# An antibody Fv against a bacterial tetratricopeptide repeat protein

The target is a bacterial tetratricopeptide repeat protein, possibly just one domain of it, and the binder is an antibody Fv. Every structure and binding outcome described here comes from a prediction model, not from measurement.

Target: MRYNGFMKRLLILLGLLISTAAFSQQFGAQPSPAEMAKATAELKKFERDYKTAKAAYTKAPKNPKARDKFEEAATKYGHASMESPALPAKVKYRQALRIYREVLKINPNNPVAKKESDMMIAIYKQMGRPIPK

Starting Fv: VH: QVQLQESGPGLVKPSETLSLTCSVSGASSSPPFSIWIRQPAGKGLEWIGRFVPPYLTEYNPSLRSRVTMSVDTSKNQFSLKLTSVTAADTAVYYCARQEILPSPSENKMYWGQGTLVTVSS VL: DIQMTQSPATLSASVGDRVSITCRASQSISSYLAWYQQKPGKAPKLLIYKASTLLSGVPSRFSGSGSGSEFTLTISSLQPDDFAIYYCQQKFSDDLTFGQGTKVEIK

Predicted complex (target, then binder):
Amino acid sequence: MRYNGFMKRLLILLGLLISTAAFSQQFGAQPSPAEMAKATAELKKFERDYKTAKAAYTKAPKNPKARDKFEEAATKYGHASMESPALPAKVKYRQALRIYREVLKINPNNPVAKKESDMMIAIYKQMGRPIPK
Amino acid sequence: QVQLQESGPGLVKPSETLSLTCSVSGASSSPPFSIWIRQPAGKGLEWIGRFVPPYLTEYNPSLRSRVTMSVDTSKNQFSLKLTSVTAADTAVYYCARQEILPSPSENKMYWGQGTLVTVSS
Amino acid sequence: DIQMTQSPATLSASVGDRVSITCRASQSISSYLAWYQQKPGKAPKLLIYKASTLLSGVPSRFSGSGSGSEFTLTISSLQPDDFAIYYCQQKFSDDLTFGQGTKVEIK
Repeated sequence: MRYNGFMKRLLILLGLLISTAAFSQQFGAQPSPAEMAKATAELKKFERDYKTAKAAYTKAPKNPKARDKFEEAATKYGHASMESPALPAKVKYRQALRIYREVLKINPNNPVAKKESDMMIAIYKQMGRPIPK
Repeated sequence: QVQLQESGPGLVKPSETLSLTCSVSGASSSPPFSIWIRQPAGKGLEWIGRFVPPYLTEYNPSLRSRVTMSVDTSKNQFSLKLTSVTAADTAVYYCARQEILPSPSENKMYWGQGTLVTVSS
Repeated sequence: DIQMTQSPATLSASVGDRVSITCRASQSISSYLAWYQQKPGKAPKLLIYKASTLLSGVPSRFSGSGSGSEFTLTISSLQPDDFAIYYCQQKFSDDLTFGQGTKVEIK
């Protein structure tokens, strides 16, 4: 059993469970300009971390630390994309799903990417809509 | 045994905020669609919004600028706020829940009994 | 905005009749259409999703057909419990537009 990969997956799952287990969340129609600026800056930080980790992984695809960093940064960016008011509804869910699929291509057993993409797919099937590509 | 109950003020003054809560009992732990629909007296149904946070949030475009939905998982409740109401917002408001299962034909949809909200001075 | 038009507005029929309600979309919605039944003073009940798939517990006398922009709900043998208002709803776009409804009355 690969200790480093298992513990990283468990910590990612626990981290996301803690952040998604907030007691009350509000999904509003119109954020204020200050709220929008904050959301934009936060999303850009996740995007930078993802791009940096992806570049490092691309240069060293056999390096397990680079792979683990890419998976972590990508799953965080995918989740932030779903939650952020800085992305239009037409874009955010499609983007999140694409990022999760990118993670699953390099690690089919990534627990966060699999759970969240499976849930998104189940939601689209229940809506009776085409699954975003 | 899944039951939904709307609660909130039945009378709201123009320009103020309409606030409703749906209390859910007997439900499973899996995430559902949480839904708000309304029906003005003697008229057809109008969808307000549905969400499965953080995976999906959709609002009726005609109401989107005034609508906020929220969830409180510790209380098994989800809520609707509609700002800047007018007489046109007078309606019976329904909350609904639709389970998300691998086979969509097996999904069940549960409704509250509906609550009348009147917008009047 | 996708407009949904139902016809007829009112349909009078006898117990045992075969009745059909038509729903037309202003543009193609593929098969992403649902049918609802609503009785007076009650919440709506989902009958059919994705144009033709009955939900569990819905009587087999109900059926749905169509794709693209024209859809039909059929009741093969009308029962007293079936007089109600029927609504179609498109689920193709985030508008989720309802038709204006068809009232089925027992003659």

Numbering is sequential along each chain, not by an antibody scheme. Binder residues carry VH or VL, and the rest are the target's.

The site has a helical face bearing Met82, Tyr93, Met119, Ile123 and Met127, a loop from Gly128 to Pro130, and an extended segment around Phe27. CDR-H2 lies across the helices and reaches Phe27, CDR-H1 and CDR-H3 approach the helix ending at Met127, and VL meets the loop. Each variant is built on and compared with the template, the best design up to that point.

## The margins of the helical face

The first variant has isoleucine in place of VH Pro31, leucine in place of VH Val52 and glutamine in place of VL Leu55, and predicted binding is reduced. VH Pro31 rests on Met119, whereas the isoleucine lies against Leu11 and Leu14. VH Leu52 keeps Ile123 and also touches Leu14, while VL position 55 makes no stable contact either way. VH Phe33 loses Gln126 and VH Ile100 loses Ala122, so the new hydrophobic contacts may come at the expense of the main helix.

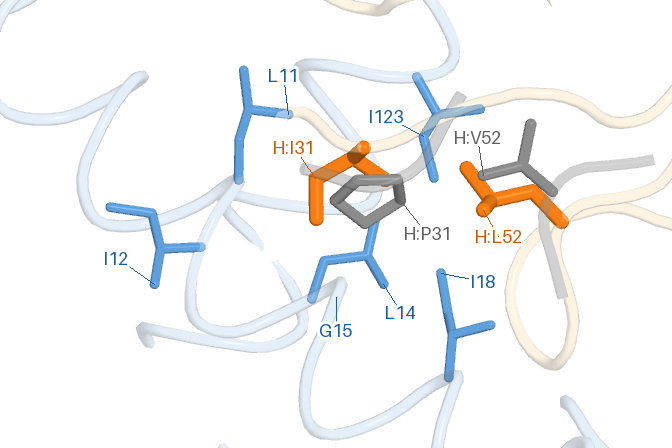
VH Pro31 to isoleucine and Val52 to leucine near target Leu11, Leu14 and Ile123, with the old binder laid onto the new pose (old side chains gray, new orange, target blue). The close-ups each come from a single predicted structure, whose polar contacts are dashed; only those that persist from model to model count as bonds in the text.

Arginine in place of VH Thr57, with phenylalanine in place of VL Tyr32, leaves predicted binding unchanged. The arginine keeps the backbone hydrogen bond to Tyr93, lies against Phe27, bonds to the Met82 backbone and forms a salt bridge with Glu83. It also approaches Lys92, whose like charge may offset these additions. VL Phe32 covers Gly128 to Pro130 as the tyrosine does, so the hydroxyl seems dispensable.

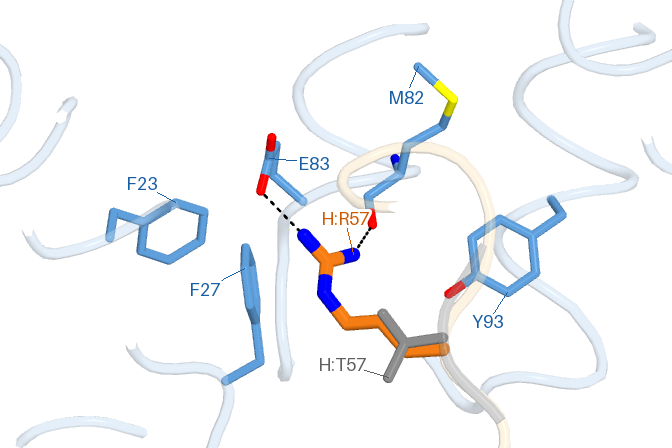
VH Thr57 to arginine, with target Phe27, Met82, Glu83 and Tyr93.

With leucine in place of VH Asn107 and glutamine in place of VL Lys91, predicted affinity holds steady. The leucine still touches Gln126 but cannot make the asparagine's hydrogen bond, apparently at little cost. VL position 91 bonds to Arg129 through its backbone, which glutamine does just as well.

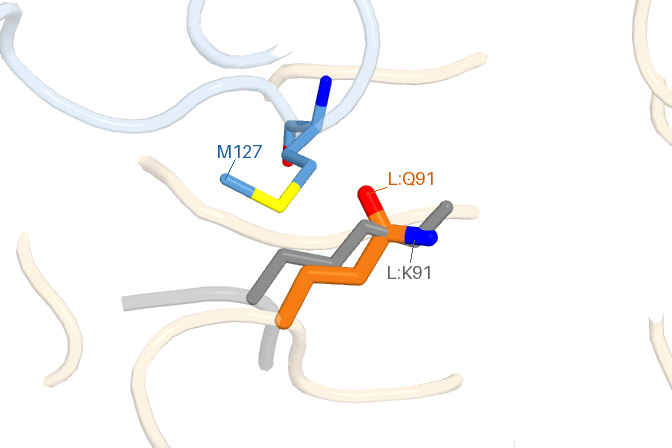
VL Lys91 to glutamine beside target Met127.

## CDR-H2 between the helices and Phe27

Isoleucine in place of VH Leu56, phenylalanine in place of VH Tyr59 and glycine in place of VL Asp94 together give no predicted change. The isoleucine fills the same hydrophobic patch of Tyr93, Ile123 and Met127, and reaches Tyr124 too. VH Phe59 stays against Phe27 and Gly28 but gives up a hydrogen bond to the Phe27 backbone. VL position 94 only grazes Arg129 in either form. The template remains the starting Fv.

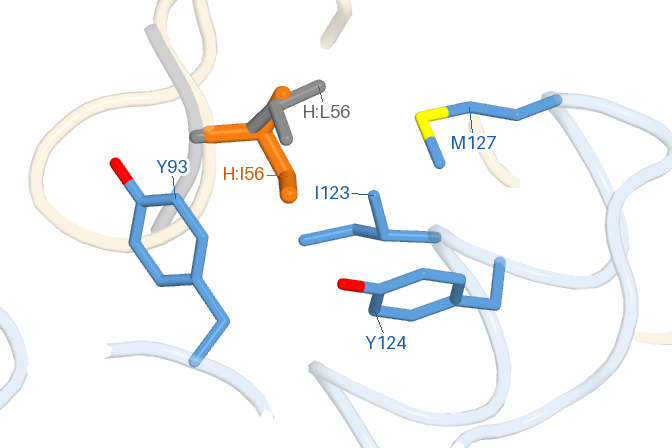
VH Leu56 to isoleucine among target Tyr93, Ile123, Tyr124 and Met127.

Histidine in place of VH Phe51 and tyrosine in place of VH Glu58 bring a large predicted loss. In the template, the phenylalanine lies against Phe27 and the glutamate forms a salt bridge with Arg129. The variant has no reliable pose, so its contacts cannot be read. A more polar ring and a missing charge partner are both plausible causes.

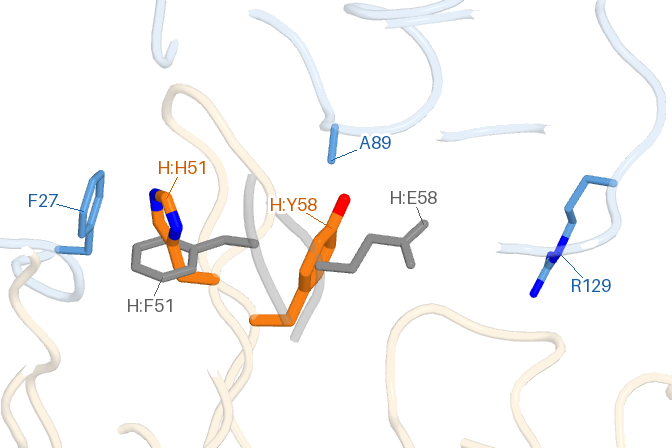
VH Phe51 to histidine and Glu58 to tyrosine, with target Phe27, Ala89 and Arg129.

The variant with glutamate in place of VH Tyr55 and valine in place of VL Leu96 is a much poorer predicted binder, and the model cannot place it with confidence. The tyrosine spans Met82, Glu116, Met119, Met120 and Ile123, whereas VL Leu96 hardly reaches Arg129. Suspicion therefore falls on the glutamate, which would bring a negative charge to a largely nonpolar surface edged by acidic residues.

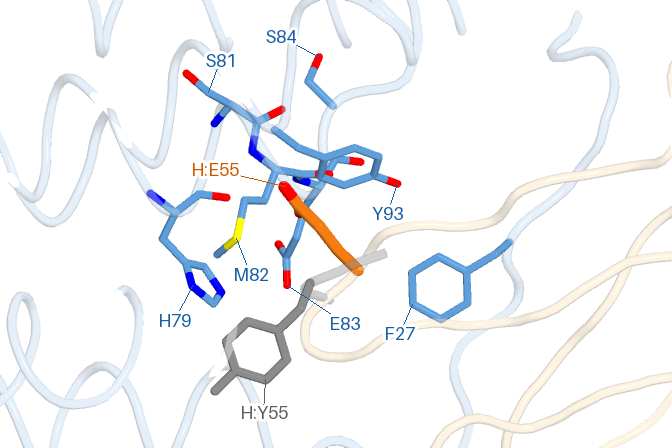
VH Tyr55 to glutamate, laid onto the earlier pose near target His79, Met82 and Glu83.

Glutamate in place of VH Tyr59, paired with tyrosine in place of VL Phe92, makes no difference to predicted binding. The glutamate keeps Gly28 but loses both the packing and the hydrogen bond with Phe27. Either ring at VL position 92 just brushes Arg129. As with the earlier phenylalanine, VH position 59 looks forgiving.

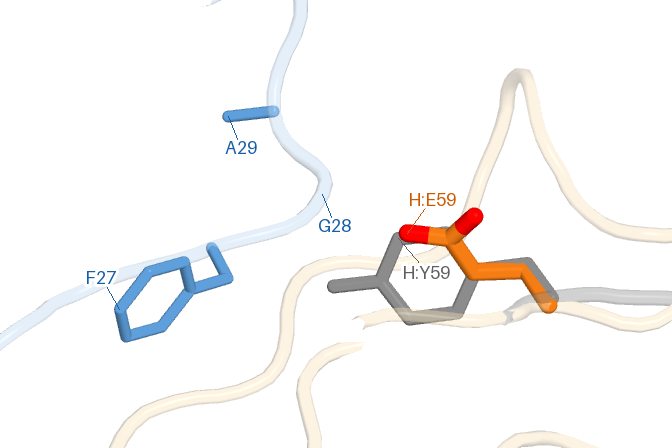
VH Tyr59 to glutamate beside target Phe27, Gly28 and Ala29.

With aspartate in place of both VH Leu56 and VL Ser93, predicted affinity decreases sharply and no dependable pose emerges. The serine's bond to Arg129 uses its backbone, which aspartate could in principle supply. The leucine, though, sits among Tyr93, Ile123 and Met127, where a carboxylate would shed water with little in return. That is the likelier cause, although it is not isolated.

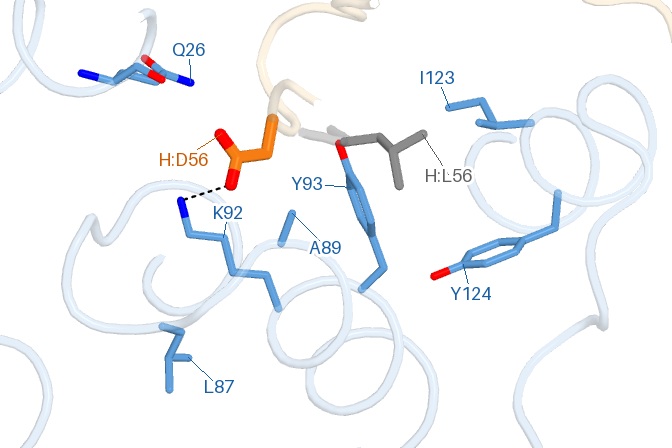
VH Leu56 to aspartate, with target Tyr93, Ile123 and Tyr124.

Arginine in place of VH Tyr55, aspartate in place of VL Ser93 and glycine in place of VL Asp94 are disfavored by the calculation, and the pose is again uncertain. The glycine is tolerated in an earlier variant, which points to the other substitutions. The tyrosine's methionine-rich surroundings may suit neither sign of charge, but VL Asp93 has now appeared in two predicted losses and could contribute.

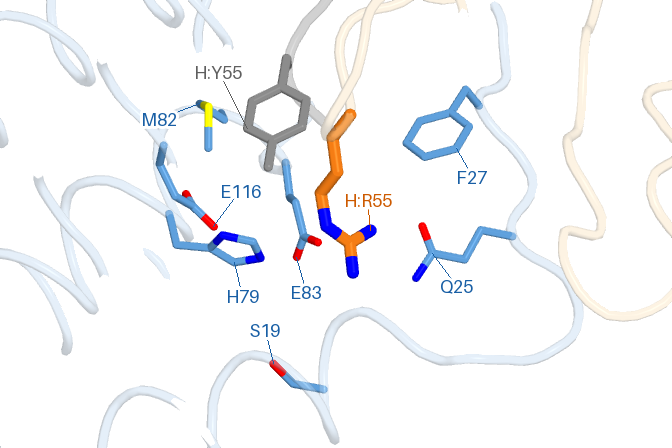
VH Tyr55 to arginine, laid onto the earlier pose near target Met82, Glu83 and Glu116.

When asparagine stands in place of VH Tyr55 and leucine in place of VL Tyr32, predicted binding is unchanged. The asparagine leaves the tyrosine's patch, touches Phe27 and bonds to the Glu83 backbone. CDR-H2 also gains backbone hydrogen bonds to Tyr93 through VH Val52 and Pro53, while losing some packing on Phe27, Ile123 and Met127. VL Leu32 retains only Gly128 of the loop. The ring at VH position 55 is thus replaceable, perhaps because a neutral side chain lets the loop resettle.

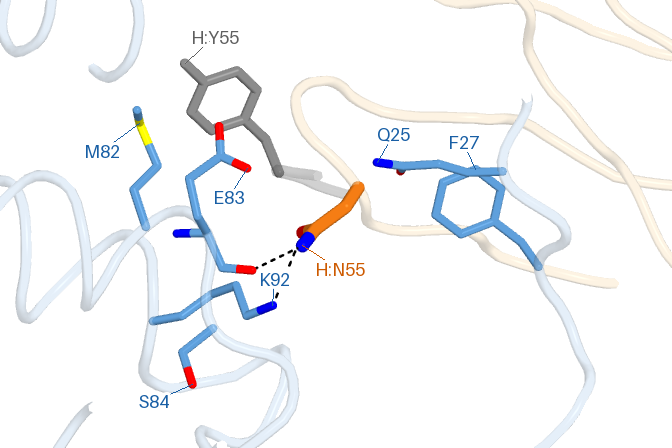
VH Tyr55 to asparagine near target Phe27, Met82 and Glu83, with the old binder laid onto the new pose.

Leucine in place of VH Val52, aspartate in place of VH Pro53 and serine in place of VL Phe92 greatly reduce predicted binding, leaving no trustworthy pose. In the template the valine touches Ile123, the proline touches Phe27, and VL Phe92 is peripheral. Aspartate is a poor match for an aromatic face, but VH Leu52 also figures in the first variant's predicted loss, so the cause is unresolved.

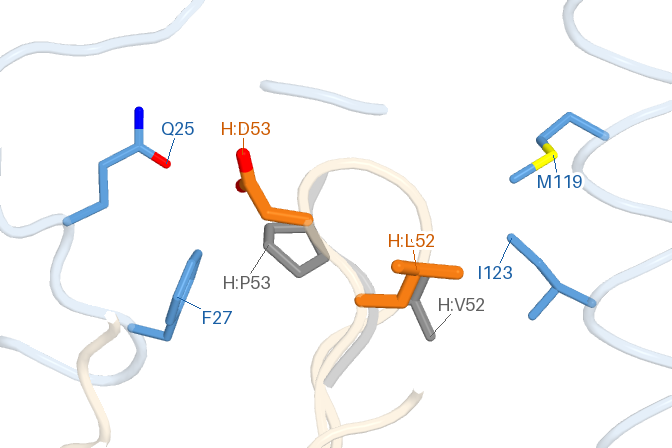
VH Val52 to leucine and Pro53 to aspartate, with target Gln25, Phe27, Met119 and Ile123.

Glycine in place of VH Leu56, leucine in place of VL Tyr32 and threonine in place of VL Asp94 are strongly disfavored by the calculation, with no settled pose. VL Leu32 has already been tolerated, and VL Asp94 scarcely meets Arg129. Glycine would leave the patch of Tyr93, Ile123 and Met127 uncovered and loosen the loop. Together with the isoleucine and aspartate variants, this suggests that VH position 56 needs hydrophobic bulk.

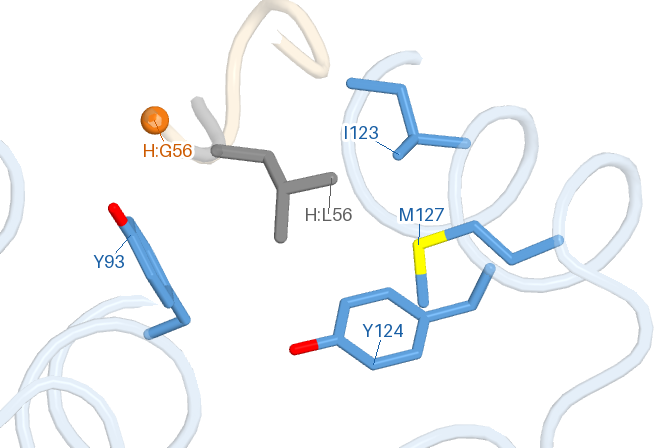
VH Leu56 to glycine, laid onto the earlier pose with target Tyr93, Ile123, Tyr124 and Met127.

## Around Phe27 and the helix end at Met127

With leucine in place of VH Pro53 and serine in place of VL Lys91, predicted binding is improved, and this variant becomes the template. The leucine keeps the contact with Phe27, and VH Met69 now lies against that ring too, though VH Leu56 loses Ile123. The serine retains the backbone bond to Arg129 and adds a hydrogen bond to the Met127 backbone. Better enclosure of Phe27 and a short polar group at the helix end could each help.

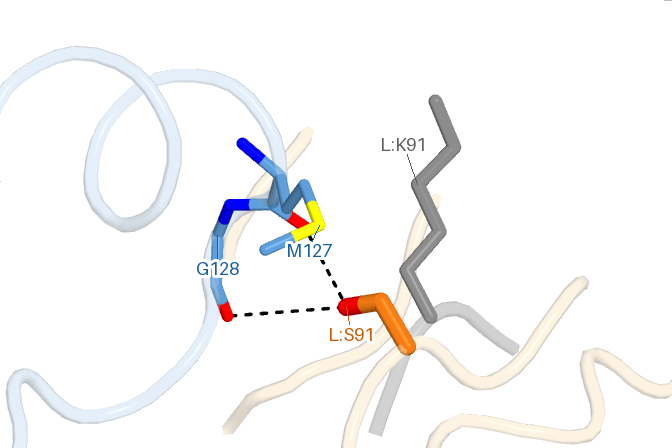
VL Lys91 to serine beside target Met127 and Gly128.

Isoleucine in place of VH Phe33 and glutamine in place of VH Val52 give a predicted gain, and both pass into the template. Each keeps its predecessor's partners: Ile123, Gln126 and Met127 for the isoleucine, and Ile123 for the glutamine. Elsewhere, VH Leu56 picks up Ile123 and Tyr124 and VH Arg50 settles against Arg129, while CDR-H3 loses Met119 and Lys125 and VL Ser91 loses its bond to Met127. Removing the bulky ring may let the helix seat differently, but the contacts offer no clear explanation.

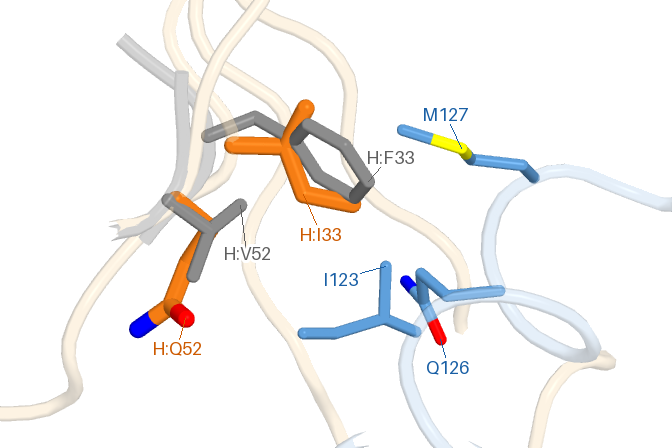
VH Phe33 to isoleucine and Val52 to glutamine, with target Ile123, Gln126 and Met127.

For arginine in place of VH Ile100 and aspartate in place of VL Ser91, predicted affinity decreases steeply and the pose is unreliable. In the template, the isoleucine rests on Ile123 and the serine now bonds to the Gly128 backbone. Arginine would put a long, charged side chain on nonpolar surface near Lys125, and aspartate could be repelled by backbone carbonyls at the helix end. Either might be responsible.

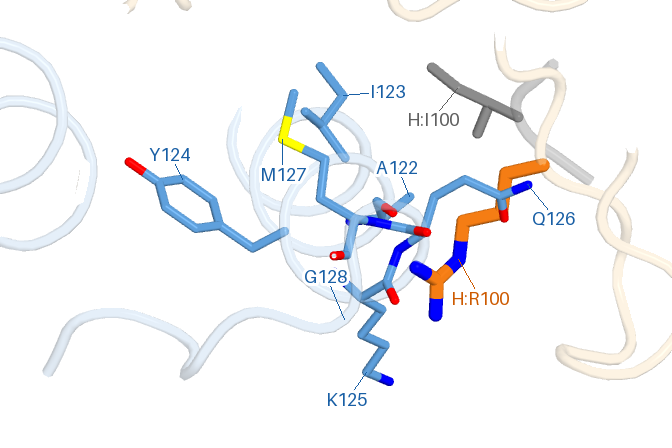
VH Ile100 to arginine, laid onto the earlier pose along target Ala122 to Gly128.

The variant with tyrosine in place of VH Pro31, valine in place of VH Ile100 and arginine in place of VL Phe92 is a far poorer predicted binder. The tyrosine only grazes Ile18, from a position that has no stable contact in this template. The valine keeps Ile123 and adds Gln126. The arginine gives up the phenylalanine's packing on Pro130 and lies at the fringe of the like-charged Arg129, which seems the clearest liability. VH Ile33 also loses Gln126, and VH Arg50 and Arg64 lose contacts with Arg129 and Gly28, respectively.

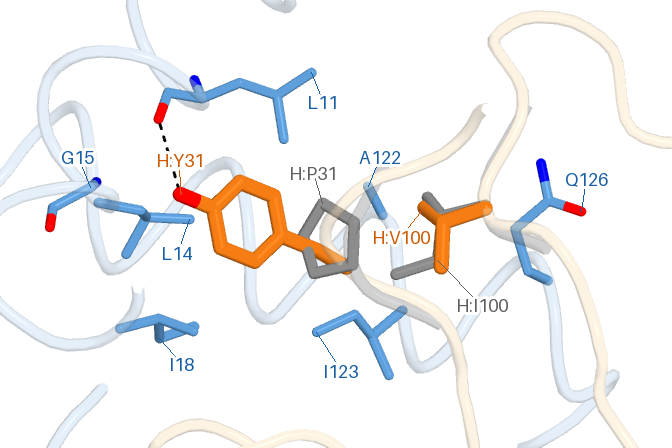
VH Pro31 to tyrosine and Ile100 to valine near target Ile18, Ile123 and Gln126, with the old binder laid onto the new pose.

With isoleucine in place of both VH Gln52 and VH Thr57, and tyrosine in place of VH Glu99, predicted affinity increases, and all three substitutions are kept. VH Ile52 stays on Ile123, and VH Ile57 preserves the threonine's contact with Phe27 and its backbone bond to Tyr93. The tyrosine only brushes Gln126, the backbone bond to that residue passing from VH position 99 to VH Leu101. VH Leu56 trades Ile123 and Tyr124 for Tyr93, and VH Ile33 loses Ile123. Nonpolar side chains plausibly suit Ile123 and Phe27, though no substitution can be credited alone.

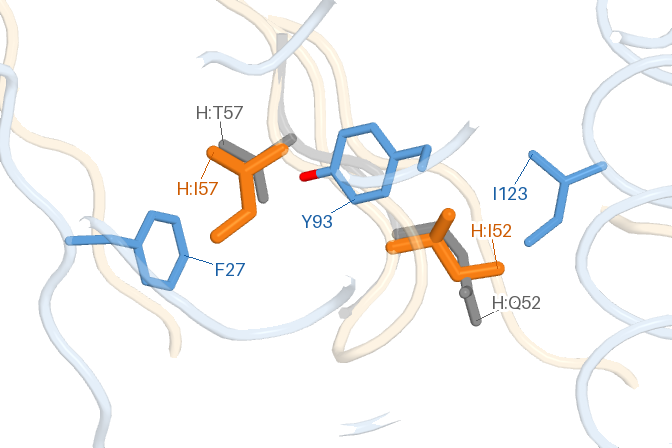
VH Gln52 and Thr57 to isoleucine, with target Phe27, Tyr93 and Ile123.

## The interface as a whole

That variant is the best overall, a much better predicted binder than the starting Fv, with a confidently modelled interface. It carries VH Ile33, Ile52, Leu53, Ile57 and Tyr99, and VL Ser91.

Final Fv: VH: QVQLQESGPGLVKPSETLSLTCSVSGASSSPPISIWIRQPAGKGLEWIGRFILPYLIEYNPSLRSRVTMSVDTSKNQFSLKLTSVTAADTAVYYCARQYILPSPSENKMYWGQGTLVTVSS VL: DIQMTQSPATLSASVGDRVSITCRASQSISSYLAWYQQKPGKAPKLLIYKASTLLSGVPSRFSGSGSGSEFTLTISSLQPDDFAIYYCQQSFSDDLTFGQGTKVEIK

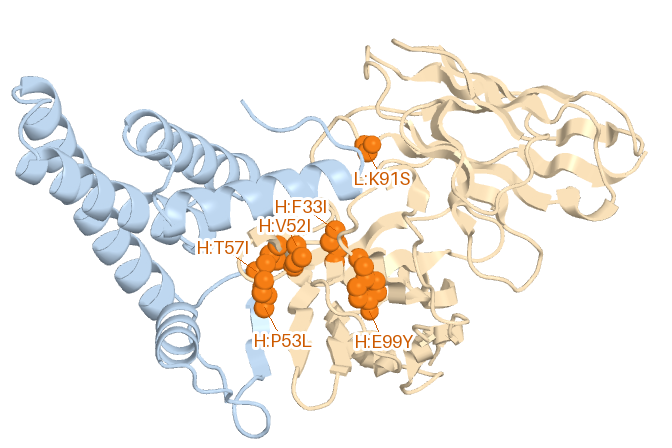
The final complex, target pale blue and binder pale orange, with side chains that differ from the start as orange spheres.

The predictions favor a hydrophobic CDR-H2 bridging the helices and Phe27. VH position 56 wants leucine or isoleucine against Tyr93 and Met127, with VH Ile33, Ile52 and Ile100 covering Ile123 to Met127. VH Phe51, Leu53 and Ile57 surround Phe27, while the backbones of framework VH Met69, Val71 and Thr73 pair with the target's extended segment. VH position 55 accepts tyrosine or asparagine, and VH position 59 is permissive.

At the loop, the favored arrangement has a small polar side chain at VL position 91 for the Gly128 backbone and a ring at VL position 92 for Pro130. VH Glu58 pairs with Arg129, and VL Asp94 with both Arg129 and the target's Arg94, although that aspartate is replaceable in the starting Fv.

The predictions argue against charge at VH positions 53, 55, 56 and 100, glycine at VH position 56, leucine at VH position 52, and bulky replacements for VH Pro31. Changing VH Phe51 and Glu58 together is also disfavored, as are aspartate at VL positions 91 or 93 and arginine at VL position 92. Every variant combines substitutions, so each of these preferences is an inference.